# A helical minibinder against acyl carrier protein

A serine in an Asp-Ser-Leu motif, where acyl carrier proteins attach their phosphopantetheine arm, is the landmark of this site on the acyl carrier protein of Candidatus Mesenet. The design set against it is a minibinder of 93 residues. All structures and outcomes here are computed rather than measured, and real binding may differ.

Target sequence: MAELDAMNESIESRVKEIISNQFKKDINQLSASSTFNDLGADSLDTVEVIMAVEDAFGISISDDDAQKMQNLGDIVKYIEHKSN

Starting design: SARGLARRAVREAEEEGEEIPDDVEEARRELREVLKLLTLRRQLKLGRFVHEMVRKGELEKAVRAIRAVRRAVELAGEVSDETVEAILEAVAQ

Predicted starting complex, target first:
């Protein structure tokens, strides 16, 4: 069970890595309040981040839920709720 | 109808299409251009299909889907969720 607590902390770290790779931003420049607009995302960037999150965490994000994700924190919370 | 438009778009894209690139990055550039023509819902439908086909090593199907959606927009001005879904279904076969 300590492994699950460590995994929760790594969710944010893993999401930051995904976003860092997509937008070529240093992880230290990202926060829970970082938005796609702040990152200069175009349509492909946005779709690719959503898909990268789905692949990394083995989840499916509905189109409606994807439309509600405005910042890094929204993504992390979504994954936490989809994870057991 | 959405199915009629989808079948026409797939056929026309295949019959009149350019060579299928071997380069994933070229396919991504084509995808980026087509996504500009779509709303987020349809962008995600197409993007997920393309991603899955590339992951499976089926780049040809990814490109066929991209070009068929582009053709559908050319024929009708805009495409519905149902039209995109029908295109993806047809290409997957």
């Amino acid at each position: 069970m300590a492994e699950l607590d460590a995994m929760n902390e790594s969710i944010e770290s893993r999401v930051k890595e995904i976003i860092s790779n997509q937008f070529k931003k240093d992880i230290n420049q990202l926060s829970a309040s970082s938005t796609f607009n702040d990152l200069g995302a175009d349509s492909l960037d946005t779709v690719e981040v959503i898909m990268a999150v789905e692949d990394a965490f083995g989840i499916s994000i509905s189109d409606d839920d994807a439309q509600k994700m405005q910042n890094l924190g929204d993504i992390v919370k979504y994954i936490e709720h989809k994870s057991n | 109808s959405a199915r009629g438009l989808a079948r026409r778009a797939v056929r026309e894209a295949e019959e009149e299409g350019e060579e299928i690139p071997d380069d994933v990055e070229e396919a991504r550039r084509e995808l980026r251009e087509v996504l500009k023509l779509l709303t987020l819902r349809r962008q995600l439908k197409l993007g997920r299909f393309v991603h899955e086909m590339v992951r499976k090593g089926e780049l040809e199907k990814a490109v066929r889907a991209i070009r068929a959606v582009r053709r559908a927009v050319e024929l009708a001005g805009e495409v519905s969720d149902e039209t995109v879904e029908a295109i993806l279904e047809a290409v997957a076969q």

That serine, target S43, lies beside a hydrophobic patch of L44, V47, I50 and M51, bordered by acidic residues. The binder meets the site with helices 2 and 3. Each mutant is made from, and compared with, the working design, meaning the best one so far. Replacements are always in the binder.

## The acidic border and hydrophobic patch

R32F and R41Y replace arginines that form salt bridges with target D42 and D64, respectively. With this pair, the binder's predicted hold loosens sharply. No reliable binding mode emerges, perhaps because neutral rings cannot replace the charge pairing.

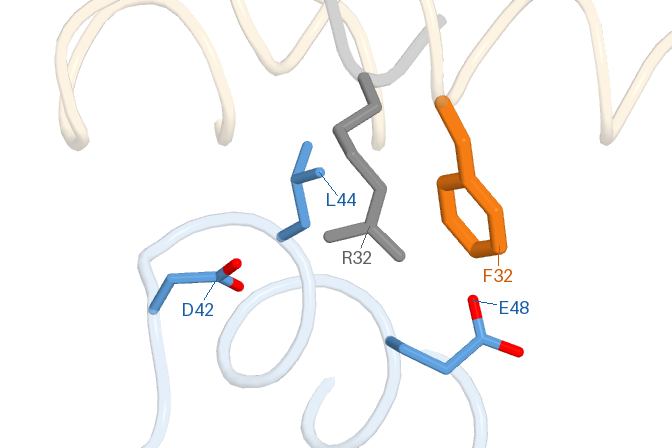
R32F near target D42, L44 and E48, with the old side chain gray, the new one orange and target residues blue. The close-ups each come from a single predicted structure, whose polar contacts are dashed; the text follows the consensus of the predictions, so the two can differ.

R41Y, Q43M and L44I alter the bridge to target D64, a hydrogen bond to target S43 and packing against target V47, I50 and D63. The expected effect is much reduced engagement. The complex is too uncertain to read, though lost polar contacts may contribute.

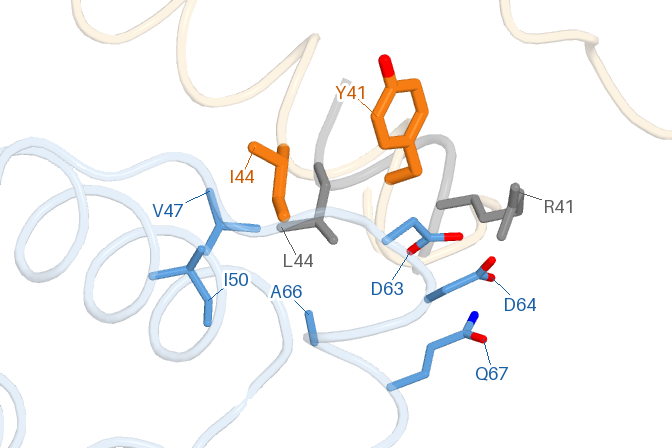
L44I and R41Y beside target V47, I50, D63 and D64.

L35R, L44F and R48Q change leucines resting on target S43, L44, V47 and I50, and an arginine bridging target E54 and D63. For this mutant, predicted binding deteriorates greatly. Its placement is unclear; a charge against the hydrophobic patch is one possible cost.

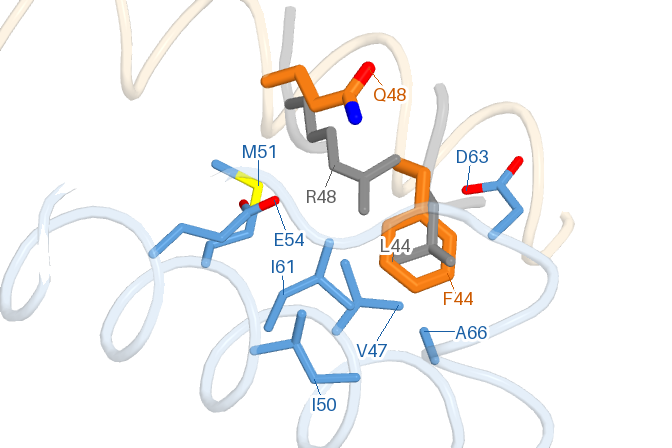
L44F and R48Q among target V47, I50, E54 and D63.

R32E, K45H and R48W replace basic residues that pair with target D42, E54 and D63. They leave a far weaker predicted binder, with no dependable fit. The glutamate plausibly repels the acidic surface that the old residues attract.

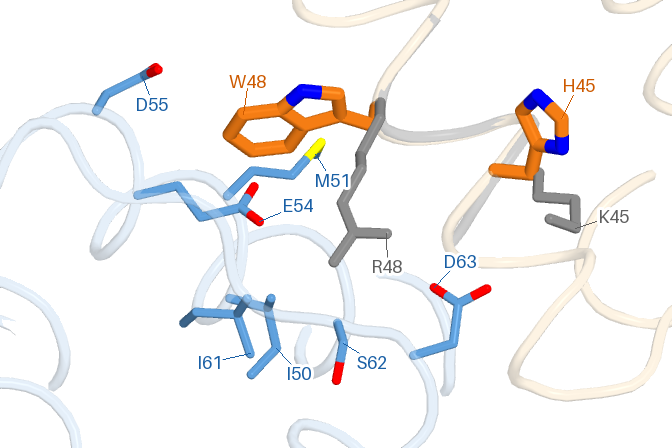
R48W and K45H laid onto the working design's pose, near target M51, E54 and D63.

L31W and R41K change a leucine touching target L44 and the arginine paired with target D64. With both, the modelled hold loosens severely, and the binder finds no settled position. Lysine keeps the charge, so its shorter reach or the tryptophan's bulk may be responsible.

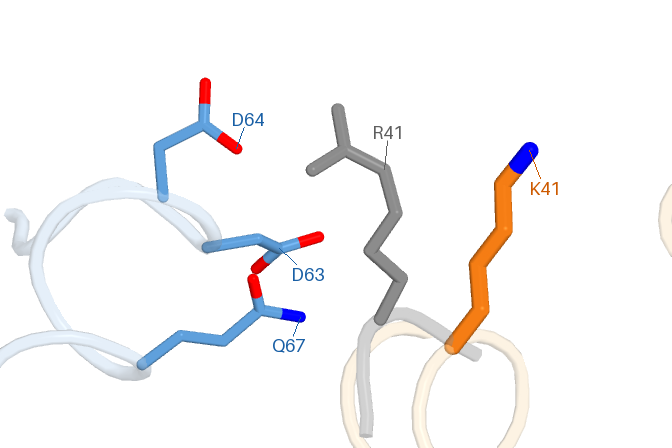
R41K beside target D63, D64 and Q67.

R32Y and K45H replace salt-bridge partners of target D42 and D63. Computed engagement falls steeply. No new contacts can be trusted, but giving up two positive charges probably suits this acidic target poorly.

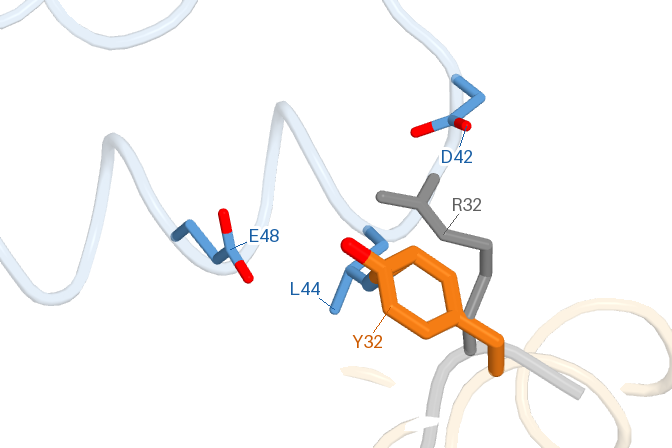
R32Y beside target D42, L44 and E48.

## Helix 3 and the surface around target Q67

L40V, R41H and L44I alter packing on target Q67, the bridge to target D64 and contact with target V47 and I50. For this mutant, binding probably deteriorates. Binder V40 still touches target Q67, but H41 only rests against target D63, and I44 meets target D63 and A66. The lost bridge and the retreat from the hydrophobic patch are both likely costs.

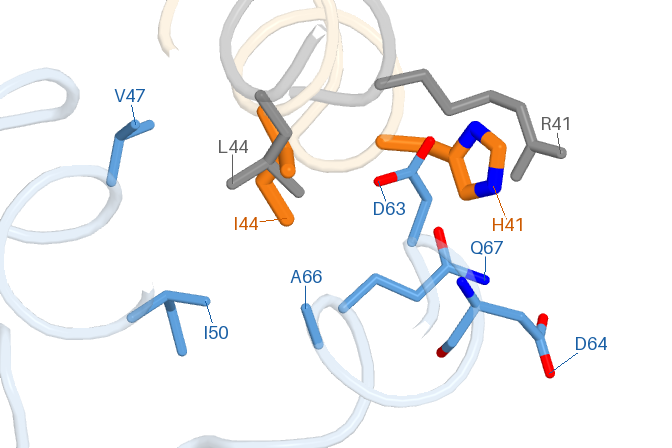
L44I and R41H among target V47, I50, D63, D64 and A66.

L40F, Q43N and L44I change the partners of target Q67, of S43, and of V47 and I50. They leave a much weaker binder in the prediction, without a clear docking position. Asparagine may be too short for the serine, and isoleucine may again fit the patch poorly.

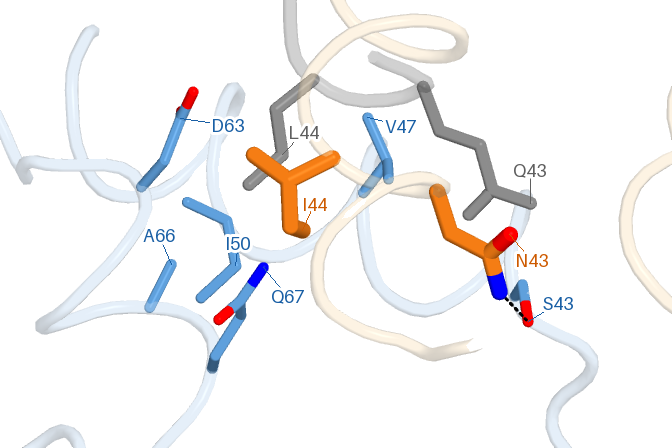
L44I and Q43N near target S43, V47 and I50.

L35V, L40P and K45P replace residues contacting target S43, L44, Q67 and D63. With these, the expected hold loosens drastically and no credible complex forms. Proline lacks a backbone hydrogen-bond donor, so two of them probably disrupt helix 3.

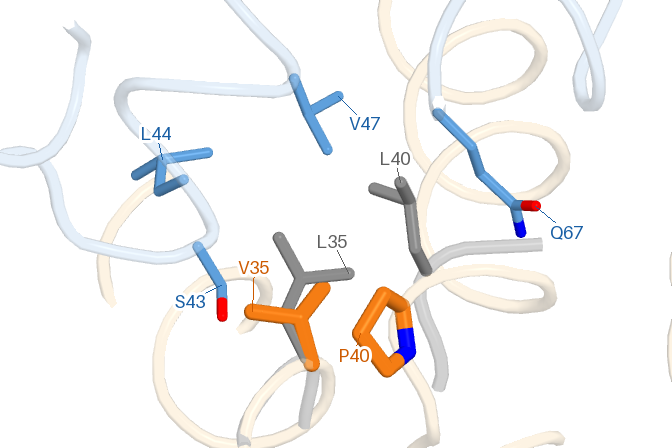
L35V and L40P laid onto the working design's pose, near target S43, L44 and Q67.

L40F and H51R replace the leucine on target Q67 and a histidine that touches target M51 and hydrogen-bonds to target D55. Predicted engagement improves, and this mutant becomes the working design. Binder F40 spans target T46, A66 and Q67, while R51 stays on target M51 and forms a salt bridge with target D55. Binder R55 also pairs with that aspartate, and binder R32 gains a bridge to target D45. Broader packing and added charge pairing may both help, though their shares cannot be separated.

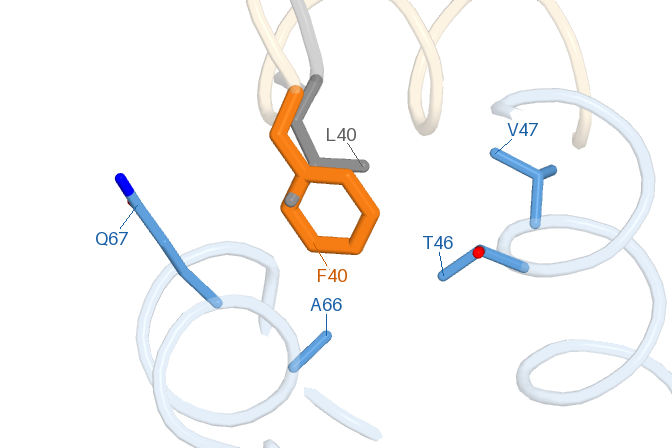
L40F beside target T46, V47, A66 and Q67.

## Along the target helix from S43 to D55

G47I and R51Y replace a glycine that only grazes target V47 and M51, and the arginine paired with target D55. For this mutant, binding is expected to deteriorate. Binder I47 reaches target L44 and V47, and Y51 hydrogen-bonds to target E48. These gains apparently fail to repay the lost salt bridge and lost packing against target D42, S43 and I50.

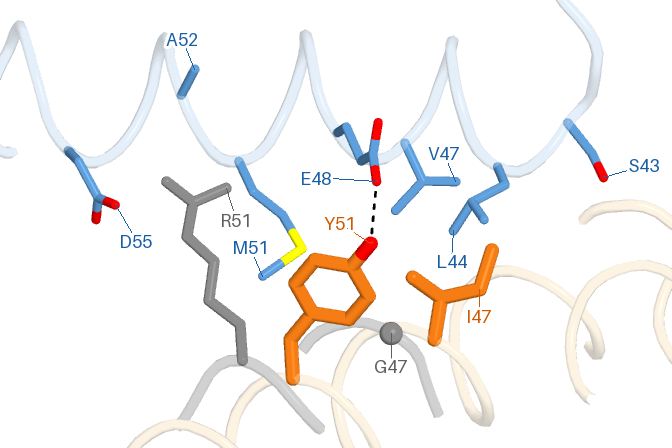
R51Y and G47I among target L44, V47, E48, M51 and D55.

L35R and R55L change the leucine on target S43 and L44 and an arginine bridging target D55. They leave a far weaker modelled binder whose position is unresolved. Net charge is unchanged, which suggests that where a charge sits matters.

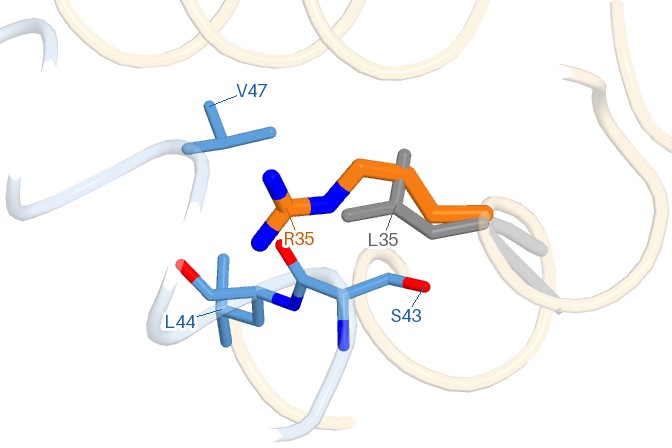
L35R laid onto the working design's pose, near target S43, L44 and V47.

R41N, L44V and R55N alter bridges to target D64 and D55 and packing on target V47 and I50. With these, the predicted hold loosens greatly. Binder N41 hydrogen-bonds to target Q67, V44 touches only target D63, and N55 has no stable partner. Losing two bridges along with cover of the hydrophobic patch probably outweighs the new bond.

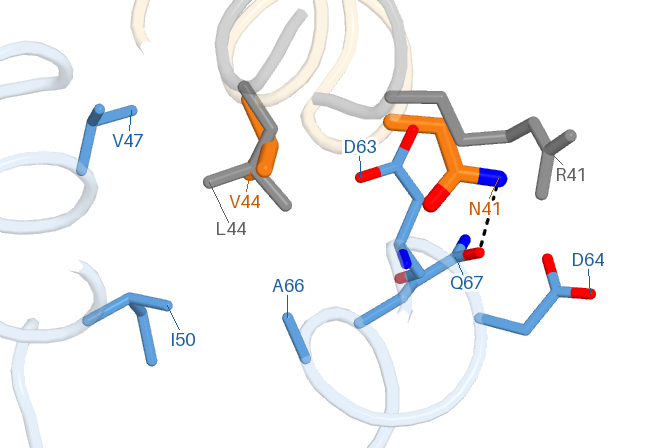
R41N and L44V near target V47, I50, D63, D64 and Q67.

R28N, L35W and F40Y replace the arginine paired with target E48, the leucine on target S43 and L44, and the ring on target T46, A66 and Q67. Computed engagement is much reduced. The geometry is uncertain, so lost charge and crowding by larger rings remain only possible explanations.

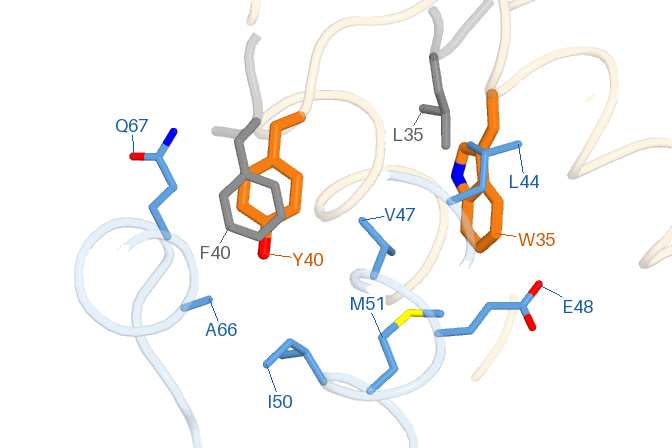
F40Y and L35W among target L44, V47, A66 and Q67.

## The surface around target I61

L35F, L44R and R48H change the leucine on target S43 and L44, the leucine on target V47 and I50, and the arginine that binds target E54, D63 and the I61 backbone. For this mutant, predicted binding improves, and all three replacements are carried forward. Binder R44 takes over the polar contacts of the former R48, H48 stays against target M51, and F35 extends to target V47. Binder R41 switches from target D64 to D63, while K45 loses its bridge. The replacements seem to cooperate, with one arginine standing in for another as phenylalanine covers part of the vacated patch.

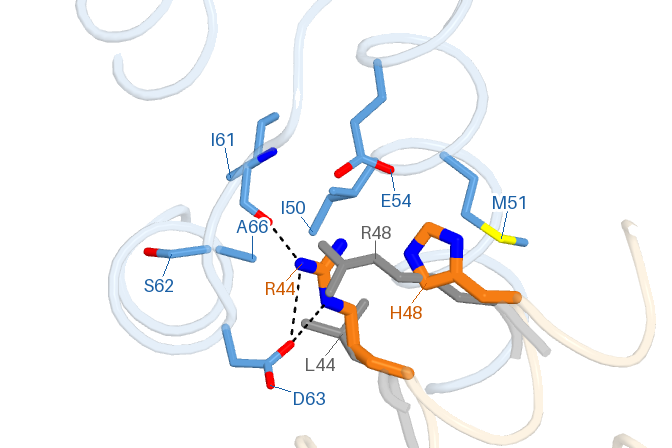
L44R and R48H among target M51, E54, I61 and D63.

R42A, R44Y and M53K replace that new arginine, bound to target E54, D63 and I61, and two residues with no lasting target contact. They leave a stronger predicted binder, which becomes the working design. Binder Y44 lies against target V47, I50, I61, D63 and A66 and hydrogen-bonds to target E54 and the I61 backbone. Binder R41 and K45 regain their bridges to target D64 and D63. Tyrosine plausibly suits this spot by combining a ring for packing with a polar tip. Binder A42 and K53 make no steady contact, but indirect effects cannot be excluded.

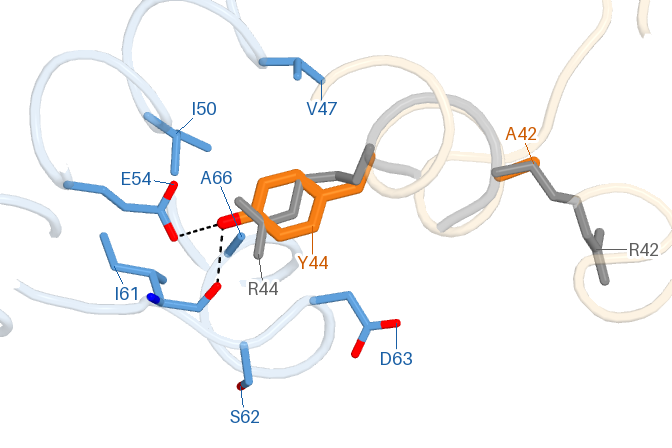
R44Y and R42A with target V47, I50, E54, I61 and D63.

## Helix 2 and the acids around target L44

R28H and H48L replace an arginine bridging target D45 and E48 and a histidine that touches target M51 and now hydrogen-bonds to target E54. With this pair, the modelled hold loosens sharply. No convincing arrangement remains, possibly because histidine lacks arginine's reach and steady charge, and leucine's side chain cannot hydrogen-bond.

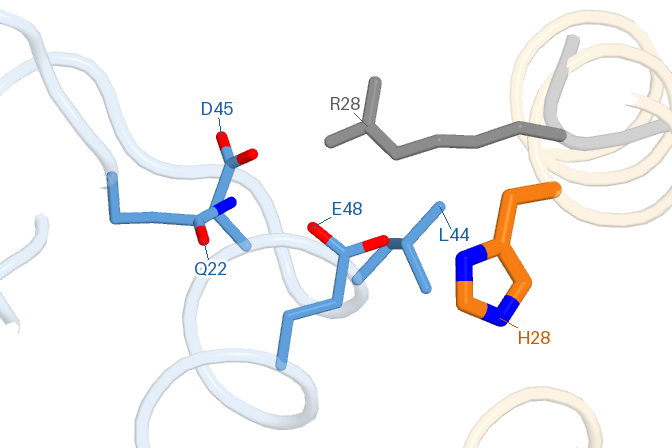
R28H near target Q22, L44, D45 and E48.

R28Y, Y44H and R55M change the arginines paired with target D45, E48 and D55, and the tyrosine beside target I61. Expected engagement drops far below that of the working design. Binder Y28 merely brushes target L44 and E48, H44 contacts only target D63, and M55 has no regular partner. Lost charge pairing and lost central packing probably add up.

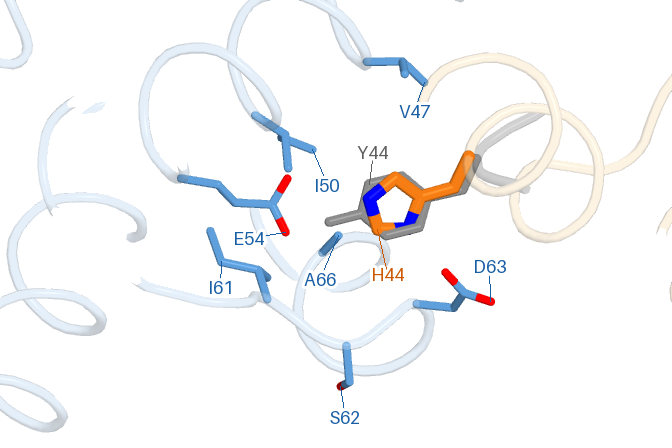
Y44H among target V47, I50, E54, I61 and D63.

R32K, F40R and K45R alter the bridges to target D42 and D45, the ring on target A66 and Q67, and a bridge to target D63. For this mutant, predicted binding deteriorates greatly, with no well-defined complex. Extra positive charge apparently cannot make up for changed side-chain shapes, though the responsible replacement is unknown.

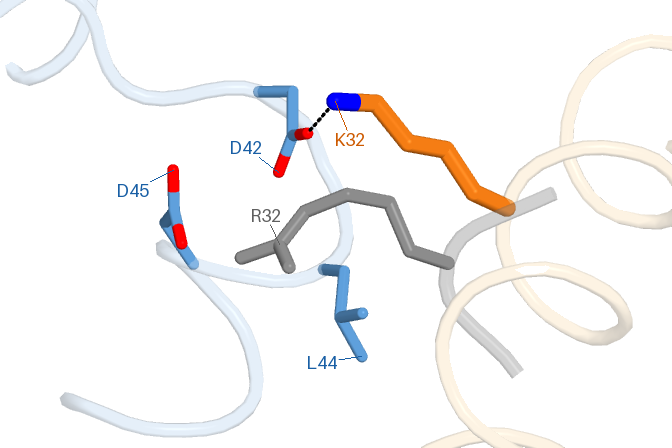
R32K beside target D42, L44 and D45.

## The whole interface

The best design overall carries L35F, L40F, R42A, L44Y, R48H, H51R and M53K relative to the start. It is predicted to bind far better than the starting design, and its interface is modelled with confidence.

Final design: SARGLARRAVREAEEEGEEIPDDVEEARRELREVFKLLTFRAQYKLGHFVREKVRKGELEKAVRAIRAVRRAVELAGEVSDETVEAILEAVAQ

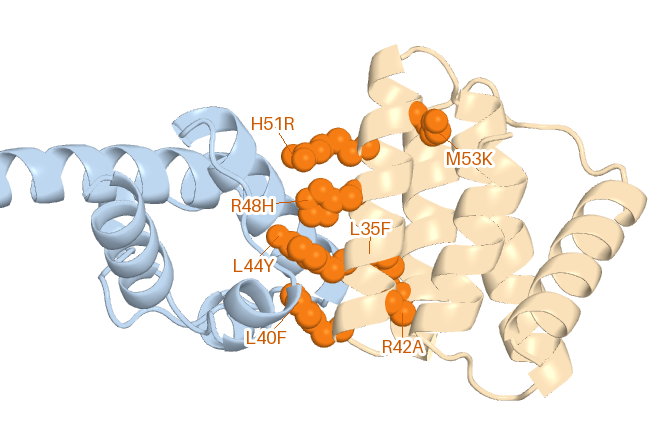
The final complex, with the target pale blue, the binder pale orange and side chains that differ from the start as orange spheres.

The predictions favor an aromatic center on the binder: F35 over target S43, L44 and V47, F40 against target A66 and Q67, and Y44 joining hydrophobic packing to hydrogen bonds with target E54 and I61. Beside them, binder L31 covers target L44, Q43 hydrogen-bonds to target S43, and H48 meets target M51 and E54.

Around this center they favor long basic side chains: binder R28 and R32 for target D42, D45 and E48, binder R41 and K45 for target D63 and D64, and binder R51 and R55 for target E54 and D55. Because replacements come in groups, each preference is an inference. The predictions argue against removing these charges unless another residue inherits their contacts, and against assuming that lysine can stand in for arginine. They also disfavor arginine at binder positions 35 and 40, isoleucine, valine or histidine at 44, and proline in helix 3.